Client: Which surface of the target does this minibinder cover? The target is a type II toxin-antitoxin system death-on-curing family toxin from Paenibacillus.

Target sequence: MYIQLTPRQIMEIHDAELAESNGLAGIREPGYLDFISEKPFSVVFGEEQYPGLFYKAAVLMEGLITSHCFYDANKRTGVLVTYVFLGLNGFELDADPEELFNVAILVATKKIGIQALAAWLEKNSYKNG

Starting binder, 66 residues: MSKKERRKKRRKRLEKEYKKAKKKFKKAKKELEEEGDMPDNQLPPAGGRYLIAHGFLLLLKFALAR

This is the structural model for those sequences.
């Protein structure tokens, strides 16, 4: 089973990024963070809705970037949380830095679907050890 | 090696890696500041390196908390 990031852990990542960038602190919609944290592990009628590590990572990234649950830094938080999520589950996201941010913009503007995002994440992630 | 000795060795290794990651992150942040601000709509190359270094530092922080 894959390690799930809790809302508290996601908040810690967000707060750490804001501390470095002096962004506007705070959560706009606290209930959305709980939902987004749990969505990748959703089971309906006994079936996982997002099977596989990279599908779950894509759902998490998309949720954080598009939900606007924070006042600031939603794209950067989405990227950081995705990196940490994959890392805790044994994979290092190692992409061209410019391409990584451009993908985050495609997610934010809804120009990339979840399956294409999952494929991109898998292509650019390498097993640790 | 006992469970206690294994846990202590793991923690020391992670603390060493965290210290190295913190130095790498500070360097990446300084490089970003020299290239300009981190714009919301575009990451310069130093901005991407900064974000990846920050992610790795946070990953090690969570590993140490276990």
């Amino acid at each position: 089973m894959y390690i799930q990031l809790t809302p508290r852990q996601i908040m810690e990542i967000h707060d750490a990024e804001l501390a470095e960038s002096n962004g506007l602190a705070g959560i706009r919609e606290p209930g959305y963070l709980d939902f987004i944290s749990e969505k990748p592990f959703s089971v309906v009628f006994g079936e996982e809705q997002y099977p596989g590590l990279f599908y779950k990572a894509a759902v998490l990234m998309e949720g954080l970037i598009t939900s606007h649950c924070f006042y600031d830094a939603n794209k950067r938080t989405g990227v950081l949380v995705t990196y940490v999520f994959l890392g805790l589950n044994g994979f290092e996201l190692d992409a061209d830095p410019e391409e990584l941010f451009n993908v985050a913009i495609l997610v934010a503007t809804k120009k990339i679907g979840i399956q294409a995002l999952a494929a991109w994440l898998e292509k650019n992630s390498y097993k640790n050890g | 090696m006992s469970k206690k000795e294994r846990r202590k060795k793991r923690r020391k290794r992670l603390e060493k890696e965290y210290k190295k990651a913190k130095k790498k992150f500070k360097k990446a942040k300084k490089e970003l500041e020299e290239e300009g601000d981190m714009p919301d709509n575009q990451l310069p190359p130093a901005g991407g390196r900064y974000l990846i270094a920050h992610g790795f530092l946070l990953l090690l922080k969570f590993a140490l908390a276990r």

Consultant: It covers a mostly helical, hydrophobic face with an acidic edge. The binder's second helix lies across target V79, L80, Y83 and V84 and hydrogen bonds to target E17. Its first helix meets target E20, and the connecting loop passes target R76 and F101. All structures and binding effects here are computed, with no experimental measurements behind them.

Each variant is compared with the parent sequence, the best design so far, and its replacements carry forward only if it ranks higher.

Client: In the binder, F25 rests against target E20 and F56 against target Y83. What do F25L and F56L do together?

Consultant: They are predicted to be neutral. L25 only grazes target E20, while L56 still packs against target Y83. Neither aromatic ring seems essential.

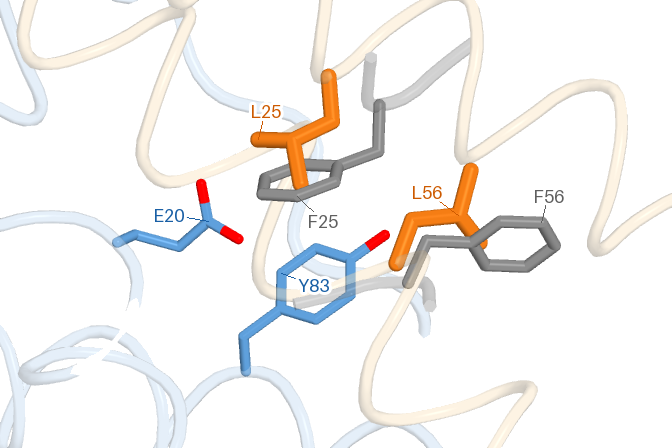
F25L and F56L beside target E20 and Y83, with old side chains gray, new ones orange and target residues blue. Only one of the repeated predictions is pictured each time, with dashes for its possible hydrogen bonds; the text goes by what most predictions agree on, which may be fewer bonds.

Client: Binder P45 has no steady contact with the target. What about P45F?

Consultant: Predicted binding is unchanged. The ring reaches target P97 and E98, and binder F62 picks up target L88, so extra contact alone need not improve a design.

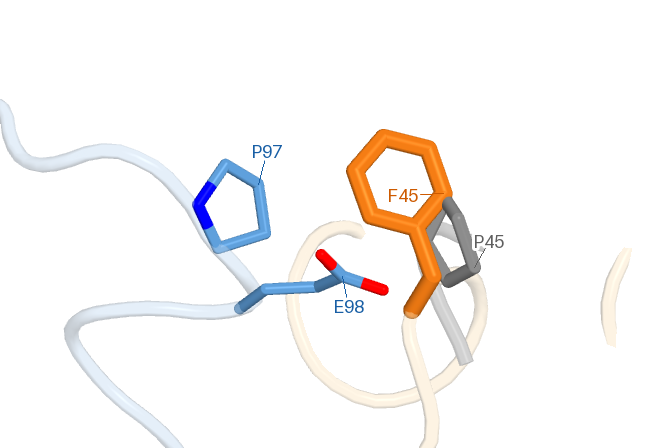
P45F beside target P97 and E98.

Client: Binder L43 touches target F101, and L59 covers target V84, G87 and L88. How does L43P with L59Y fare?

Consultant: Predicted binding is improved, and this becomes the parent sequence. P43 barely reaches target F101, Y59 keeps the leucine's partners, and binder F62 gains target L88. Tyrosine may cover that patch more fully, or proline may stiffen the loop; their contributions cannot be separated.

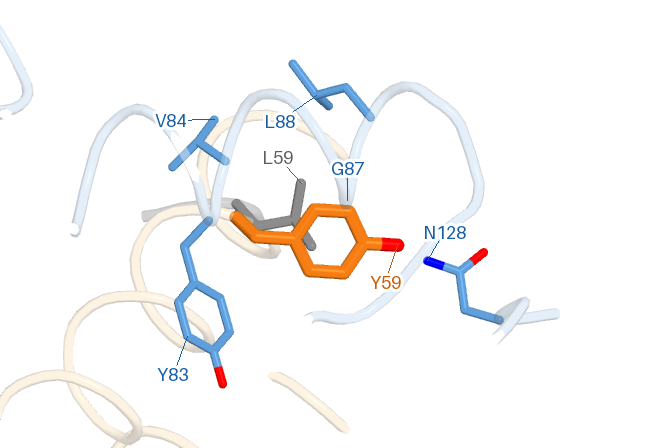
L59Y among target Y83, V84, G87 and L88.

Client: And P39S with I52L? Binder P39 brushes target F101, while I52 sits against target Y83, P97 and L100.

Consultant: The pair is predicted to be beneficial, and both carry forward. S39 has no steady contact, L52 retains target Y83 and L100, and binder Y59 now meets target Y83. Leucine generally suits a helix better than isoleucine and may seat this one better, though the loop replacement could also contribute.

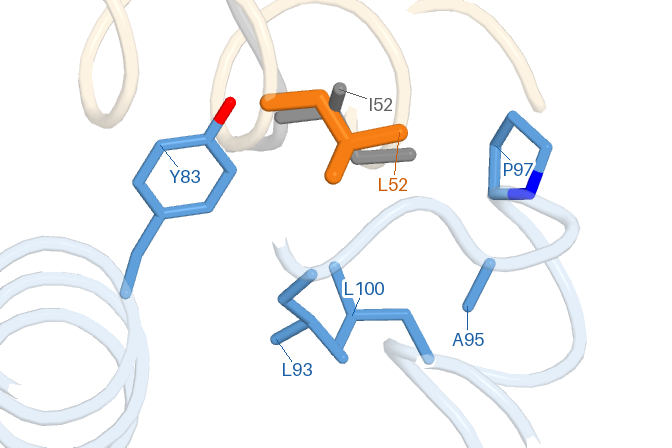
I52L near target Y83, L93, P97 and L100.

Client: Binder F56 still lies against target Y83. What happens with F56R alone?

Consultant: It improves predicted binding and joins the parent sequence. Arginine keeps the packing with target Y83 and adds a salt bridge to target E92. The earlier leucine also kept that packing, in a neutral variant, so the charge pairing is the likely advantage.

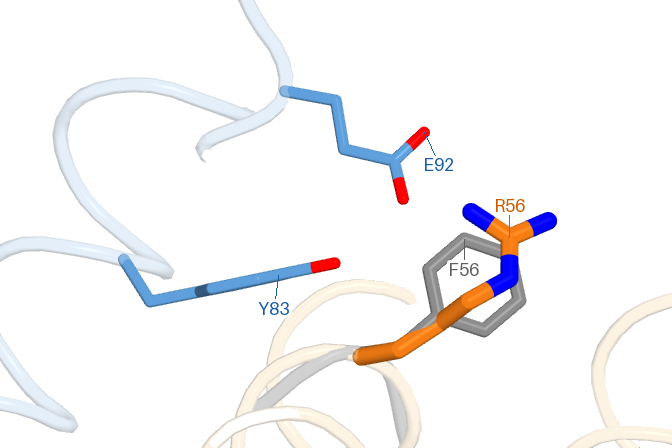
F56R with target Y83 and E92.

Client: Binder Y59 contacts target Y83, V84, G87 and L88, and F62 contacts target Q9, I13, V84 and L88. What about Y59W plus F62W?

Consultant: Predicted binding is greatly reduced. W59 hydrogen bonds to the backbone of target G87 but loses target Y83, V84 and L88. W62 keeps its predecessor's partners and adds target L5, while binder L51 loses target L80. The larger rings together may keep the helix from lying flush.

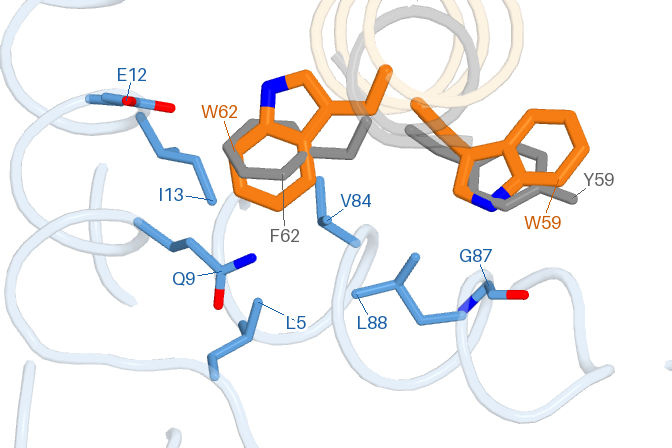
Y59W and F62W near target L5, Q9, I13, V84, G87 and L88.

Client: Binder Q42 has no steady partner, and the terminal R66 leans on target I3. How do Q42N and R66Q compare?

Consultant: They leave predicted binding unchanged. N42 also lacks a steady partner, and Q66 only skims target I3 and L88, suggesting that the terminal contact matters little.

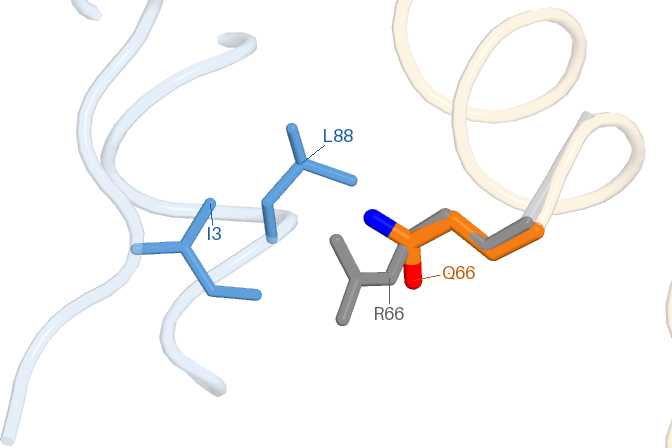
R66Q near target I3 and L88.

Client: Binder D40 forms a salt bridge with target R76 but sits near the like charge of target D72. L58 touches target L80. What do D40H and L58S do?

Consultant: The combination is predicted to be neutral. H40 has no steady contact, S58 barely meets target V84, and binder Q42 gains a hydrogen bond to target R76. That bond and the relief of repulsion may offset the lost salt bridge and packing.

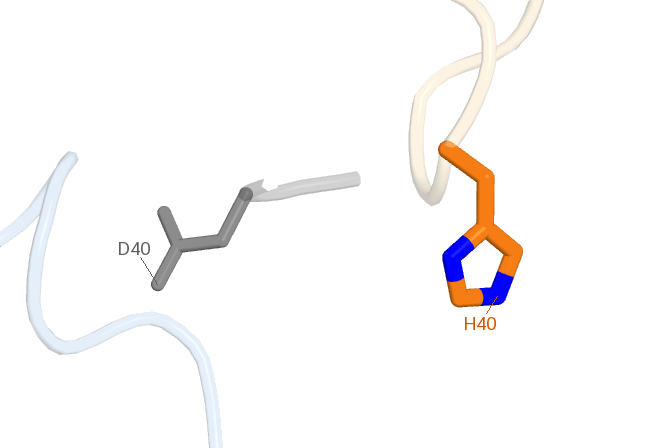
D40H, with the old binder laid onto the new pose and no target residue close enough to draw.

Client: What about P44S with G47M? Binder P44 has no steady contact, and G47 only just reaches target F101.

Consultant: This variant is predicted to be beneficial and becomes the parent sequence. M47 packs against target R76 and F101, S44 grazes target P97 and F101, and binder P45 gains target E98. Methionine plausibly fills space that glycine leaves empty, although its effect is not isolated from the serine's.

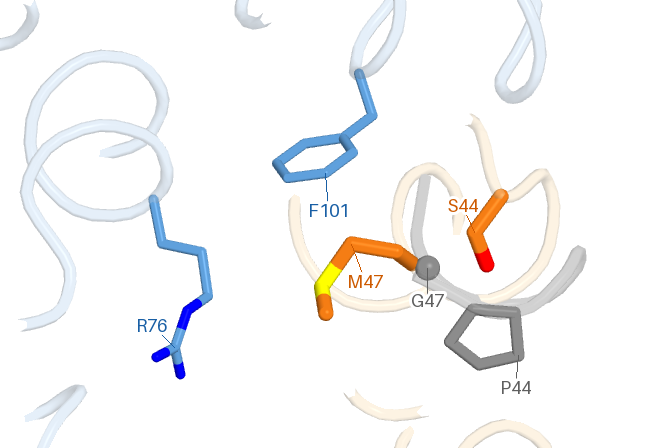
G47M and P44S with target R76 and F101.

Client: Binder P45 now touches target E98, and G55 lightly contacts target L80, Y83 and V84. How does P45K with G55F fare?

Consultant: It is predicted to be strongly deleterious. The model cannot place the binder reliably, so new contacts cannot be read. Glycine probably allows a close approach that leaves no room for a ring, but the lysine may share the blame.

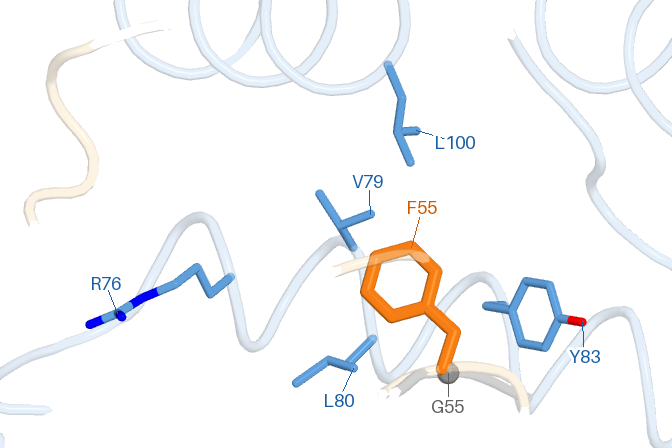
G55F with target R76, V79, L80, Y83 and L100.

Client: Binder L52 rests on target Y83 and L100. What does L52P do?

Consultant: Predicted binding is reduced. P52 keeps target L100, but both it and binder Y59 lose target Y83, despite gains in the binder's loop. Proline lacks the backbone hydrogen that a helix uses for bonding, so it probably distorts this segment.

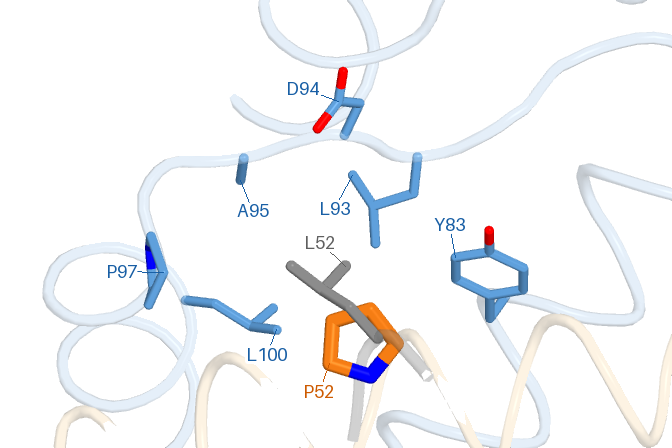
L52P near target Y83, L93, P97 and L100.

Client: Binder L51 nestles among target R76, V79, L80 and F101, and L58 meets target L80. What about L51V and L58M?

Consultant: Together they are predicted to be deleterious. V51 loses target F101, and M58 shifts from target L80 to I13 and A16. Valine may be too short for this site and is less suited to a helix, though either replacement could be responsible.

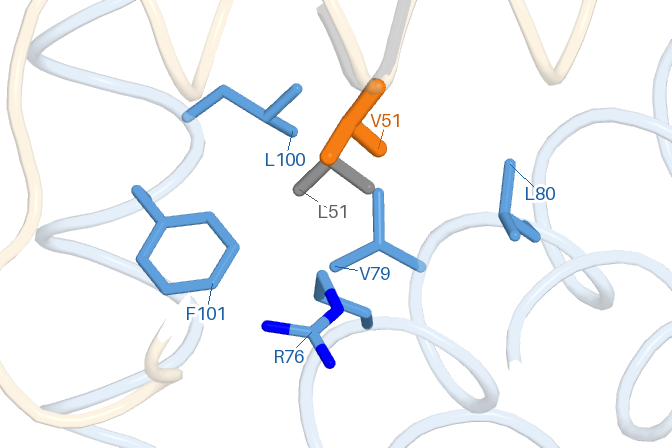
L51V among target R76, V79, L80 and F101.

Client: Binder E15, in the first helix, has no steady target contact. Does E15K matter?

Consultant: The replacement is predicted to be neutral. Lysine finds no partner either, so the charge reversal is probably too far from the interface to count.

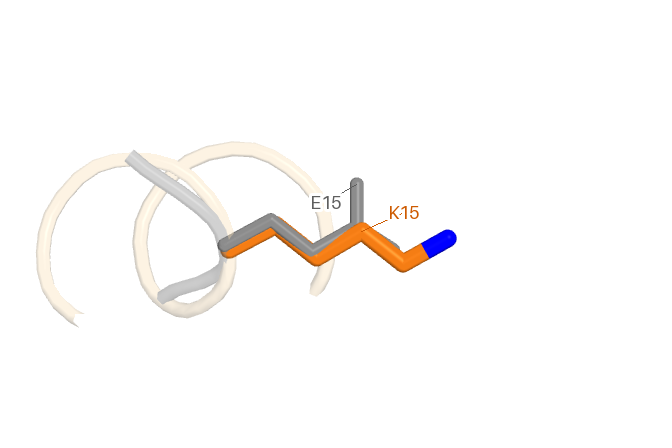
E15K, with no target residue near enough to draw.

Client: Binder M47 touches target R76 and F101, while F62 covers target Q9, E12, I13, V84 and L88. What happens with M47W and F62W?

Consultant: They reduce predicted binding. W47 adds target K75, V79 and A104, W62 trades target E12 for L5, and binder L51 loses target F101. The bulk at 47 may displace neighboring packing. F62W is also suspect, given the earlier variant containing it, but it is not isolated in either.

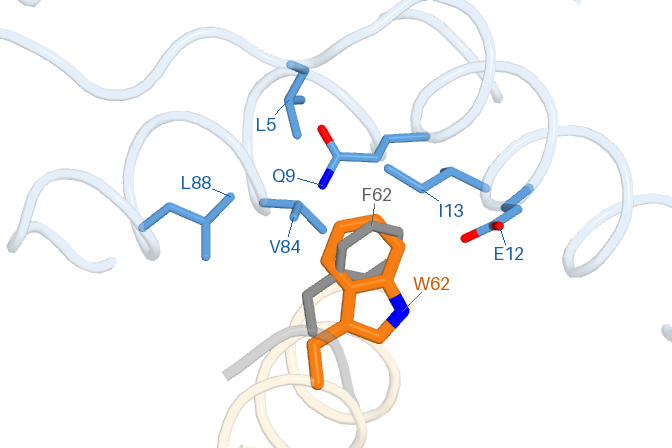
F62W among target L5, Q9, E12, I13, V84 and L88.

Client: And L51M with H54W? Binder L51 contacts target R76, V79, L80 and F101; H54 hydrogen bonds to target E17 and touches target L80.

Consultant: This pair is predicted to be deleterious. M51 loses target F101. W54 spreads over target A16, E17, E20 and L80 without the hydrogen bond, and binder Y50 loses its packing against target E17. Broader coverage apparently does not repay those losses.

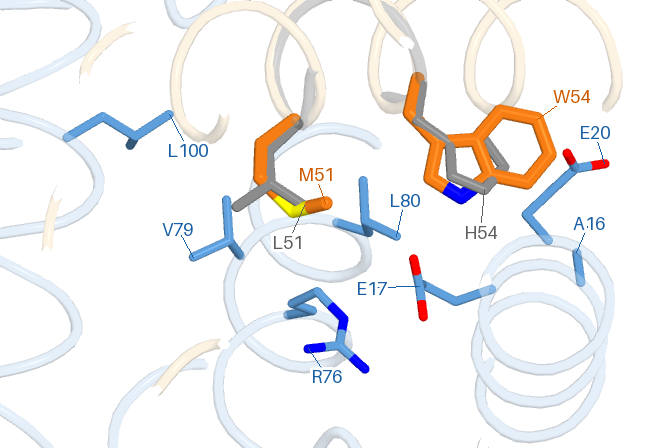
L51M and H54W near target A16, E17, E20, R76, V79 and L80.

Client: Binder Y50 packs against target E17 and hydrogen bonds to it. How about Y50H?

Consultant: Predicted binding is unchanged. Histidine preserves both interactions, so either polar ring seems to serve here.

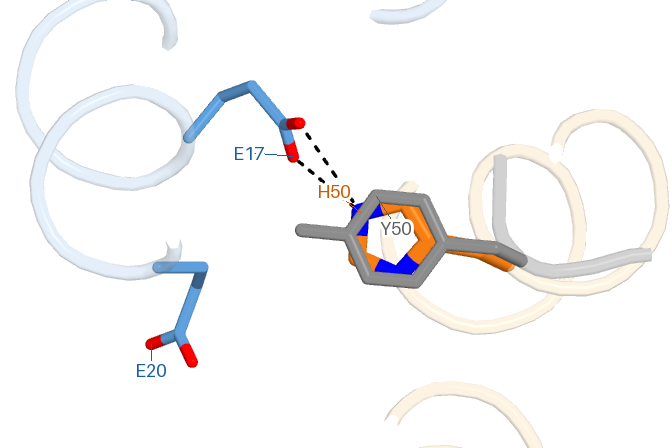
Y50H beside target E17 and E20.

Client: What do H54R and Y59L do? Binder H54 engages target E17 and L80, and Y59 spans target Y83, V84, G87 and L88.

Consultant: Predicted binding is reduced. R54 forms salt bridges with target E17 and E20, but binder K29 loses its hydrogen bond to the backbone of target E20, and L59 lacks the contact with target V84. Arginine may compete with binder K29, or losing the tyrosine may outweigh the new charge pairs.

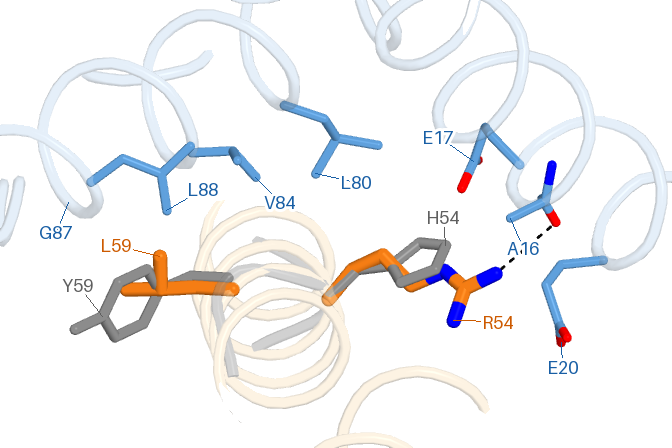
H54R and Y59L near target E17, E20, L80, V84, G87 and L88.

Client: Binder N41 hydrogen bonds to target K75, and G55 skims target L80, Y83 and V84. What about N41W plus G55I?

Consultant: The predicted effect is strongly deleterious. W41 lies against target K75, R76, F101 and A104, and I55 against target L80 and Y83, but binder positions 40 and 41 lose their hydrogen bonds to target K75. Crowding at 55 would fit the G55F variant too, though the altered loop may also matter.

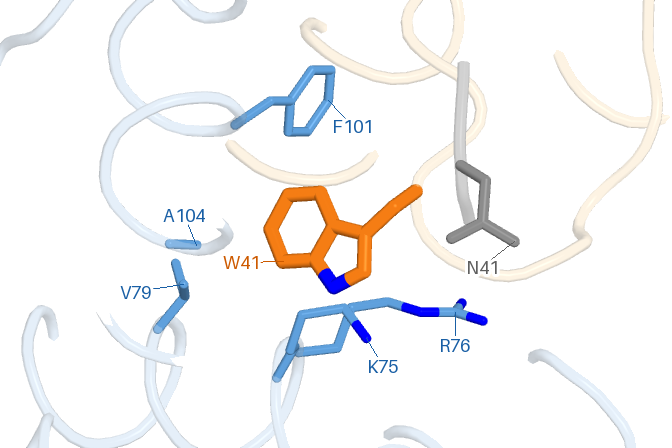
N41W near target K75, R76, F101 and A104, with the old binder laid onto the new pose.

Client: Binder M47 sits against target R76 and F101, and L58 against target L80. How does M47F with L58E fare?

Consultant: It is predicted to be deleterious. F47 keeps the same partners, but E58 only brushes target A16 and V84. Binder L51 loses target L80, and binder D40 loses its salt bridge to target R76. Since serine at 58 appears in a neutral variant, the cost may come from charge beside a hydrophobic patch, or from the rigid ring at 47.

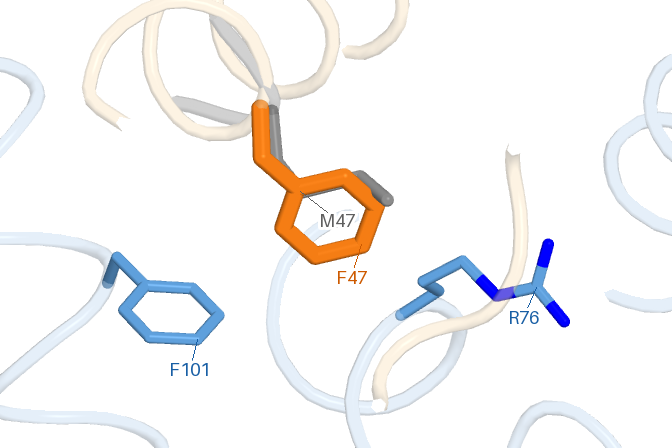
M47F with target R76 and F101.

Client: Which design ranks best overall?

Consultant: The one carrying P39S, L43P, P44S, G47M, I52L, F56R and L59Y. Its predicted binding is greatly improved over the start, and its interface is modelled with confidence.

Its sequence: MSKKERRKKRRKRLEKEYKKAKKKFKKAKKELEEEGDMSDNQPSPAMGRYLLAHGRLLYLKFALAR

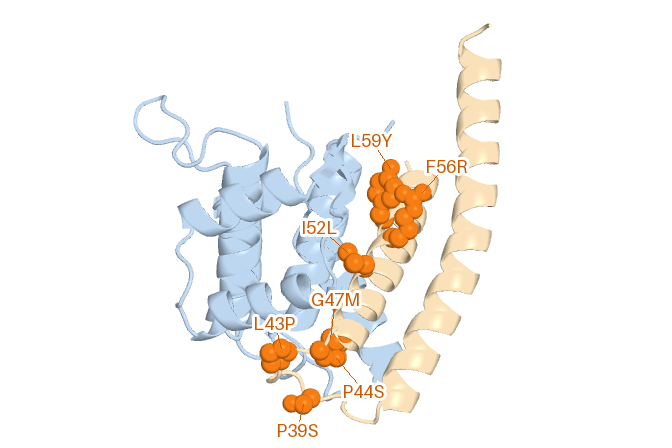
The whole final complex, with the target pale blue, the binder pale orange and side chains that differ from the start as orange spheres.

Client: So what does this target want from a binder?

Consultant: The predictions favor an unbroken helix seated closely on the hydrophobic face. That means leucine at binder 51 against target R76, V79, L80 and F101, leucine at 52 against target Y83 and L100, and glycine at 55. At one end, flexible methionine at 47 meets target R76 and F101; at the other, tyrosine at 59 and phenylalanine at 62 cover target V84 and L88.

Around that core, they favor matched polar groups: arginine at binder 56 for target E92, and histidine at 54 with tyrosine or histidine at 50 for target E17. The best design also keeps binder K29 paired with target E20, and binder N41 with target K75. Only F56R shows its predicted benefit in isolation; the other gains come from pairs.

The predictions argue against proline at binder 52 and, on paired evidence, against bulk at 55, tryptophan at 47, 54, 59 or 62, and negative charge at 58. A close fit appears to matter more on this surface than a larger side chain.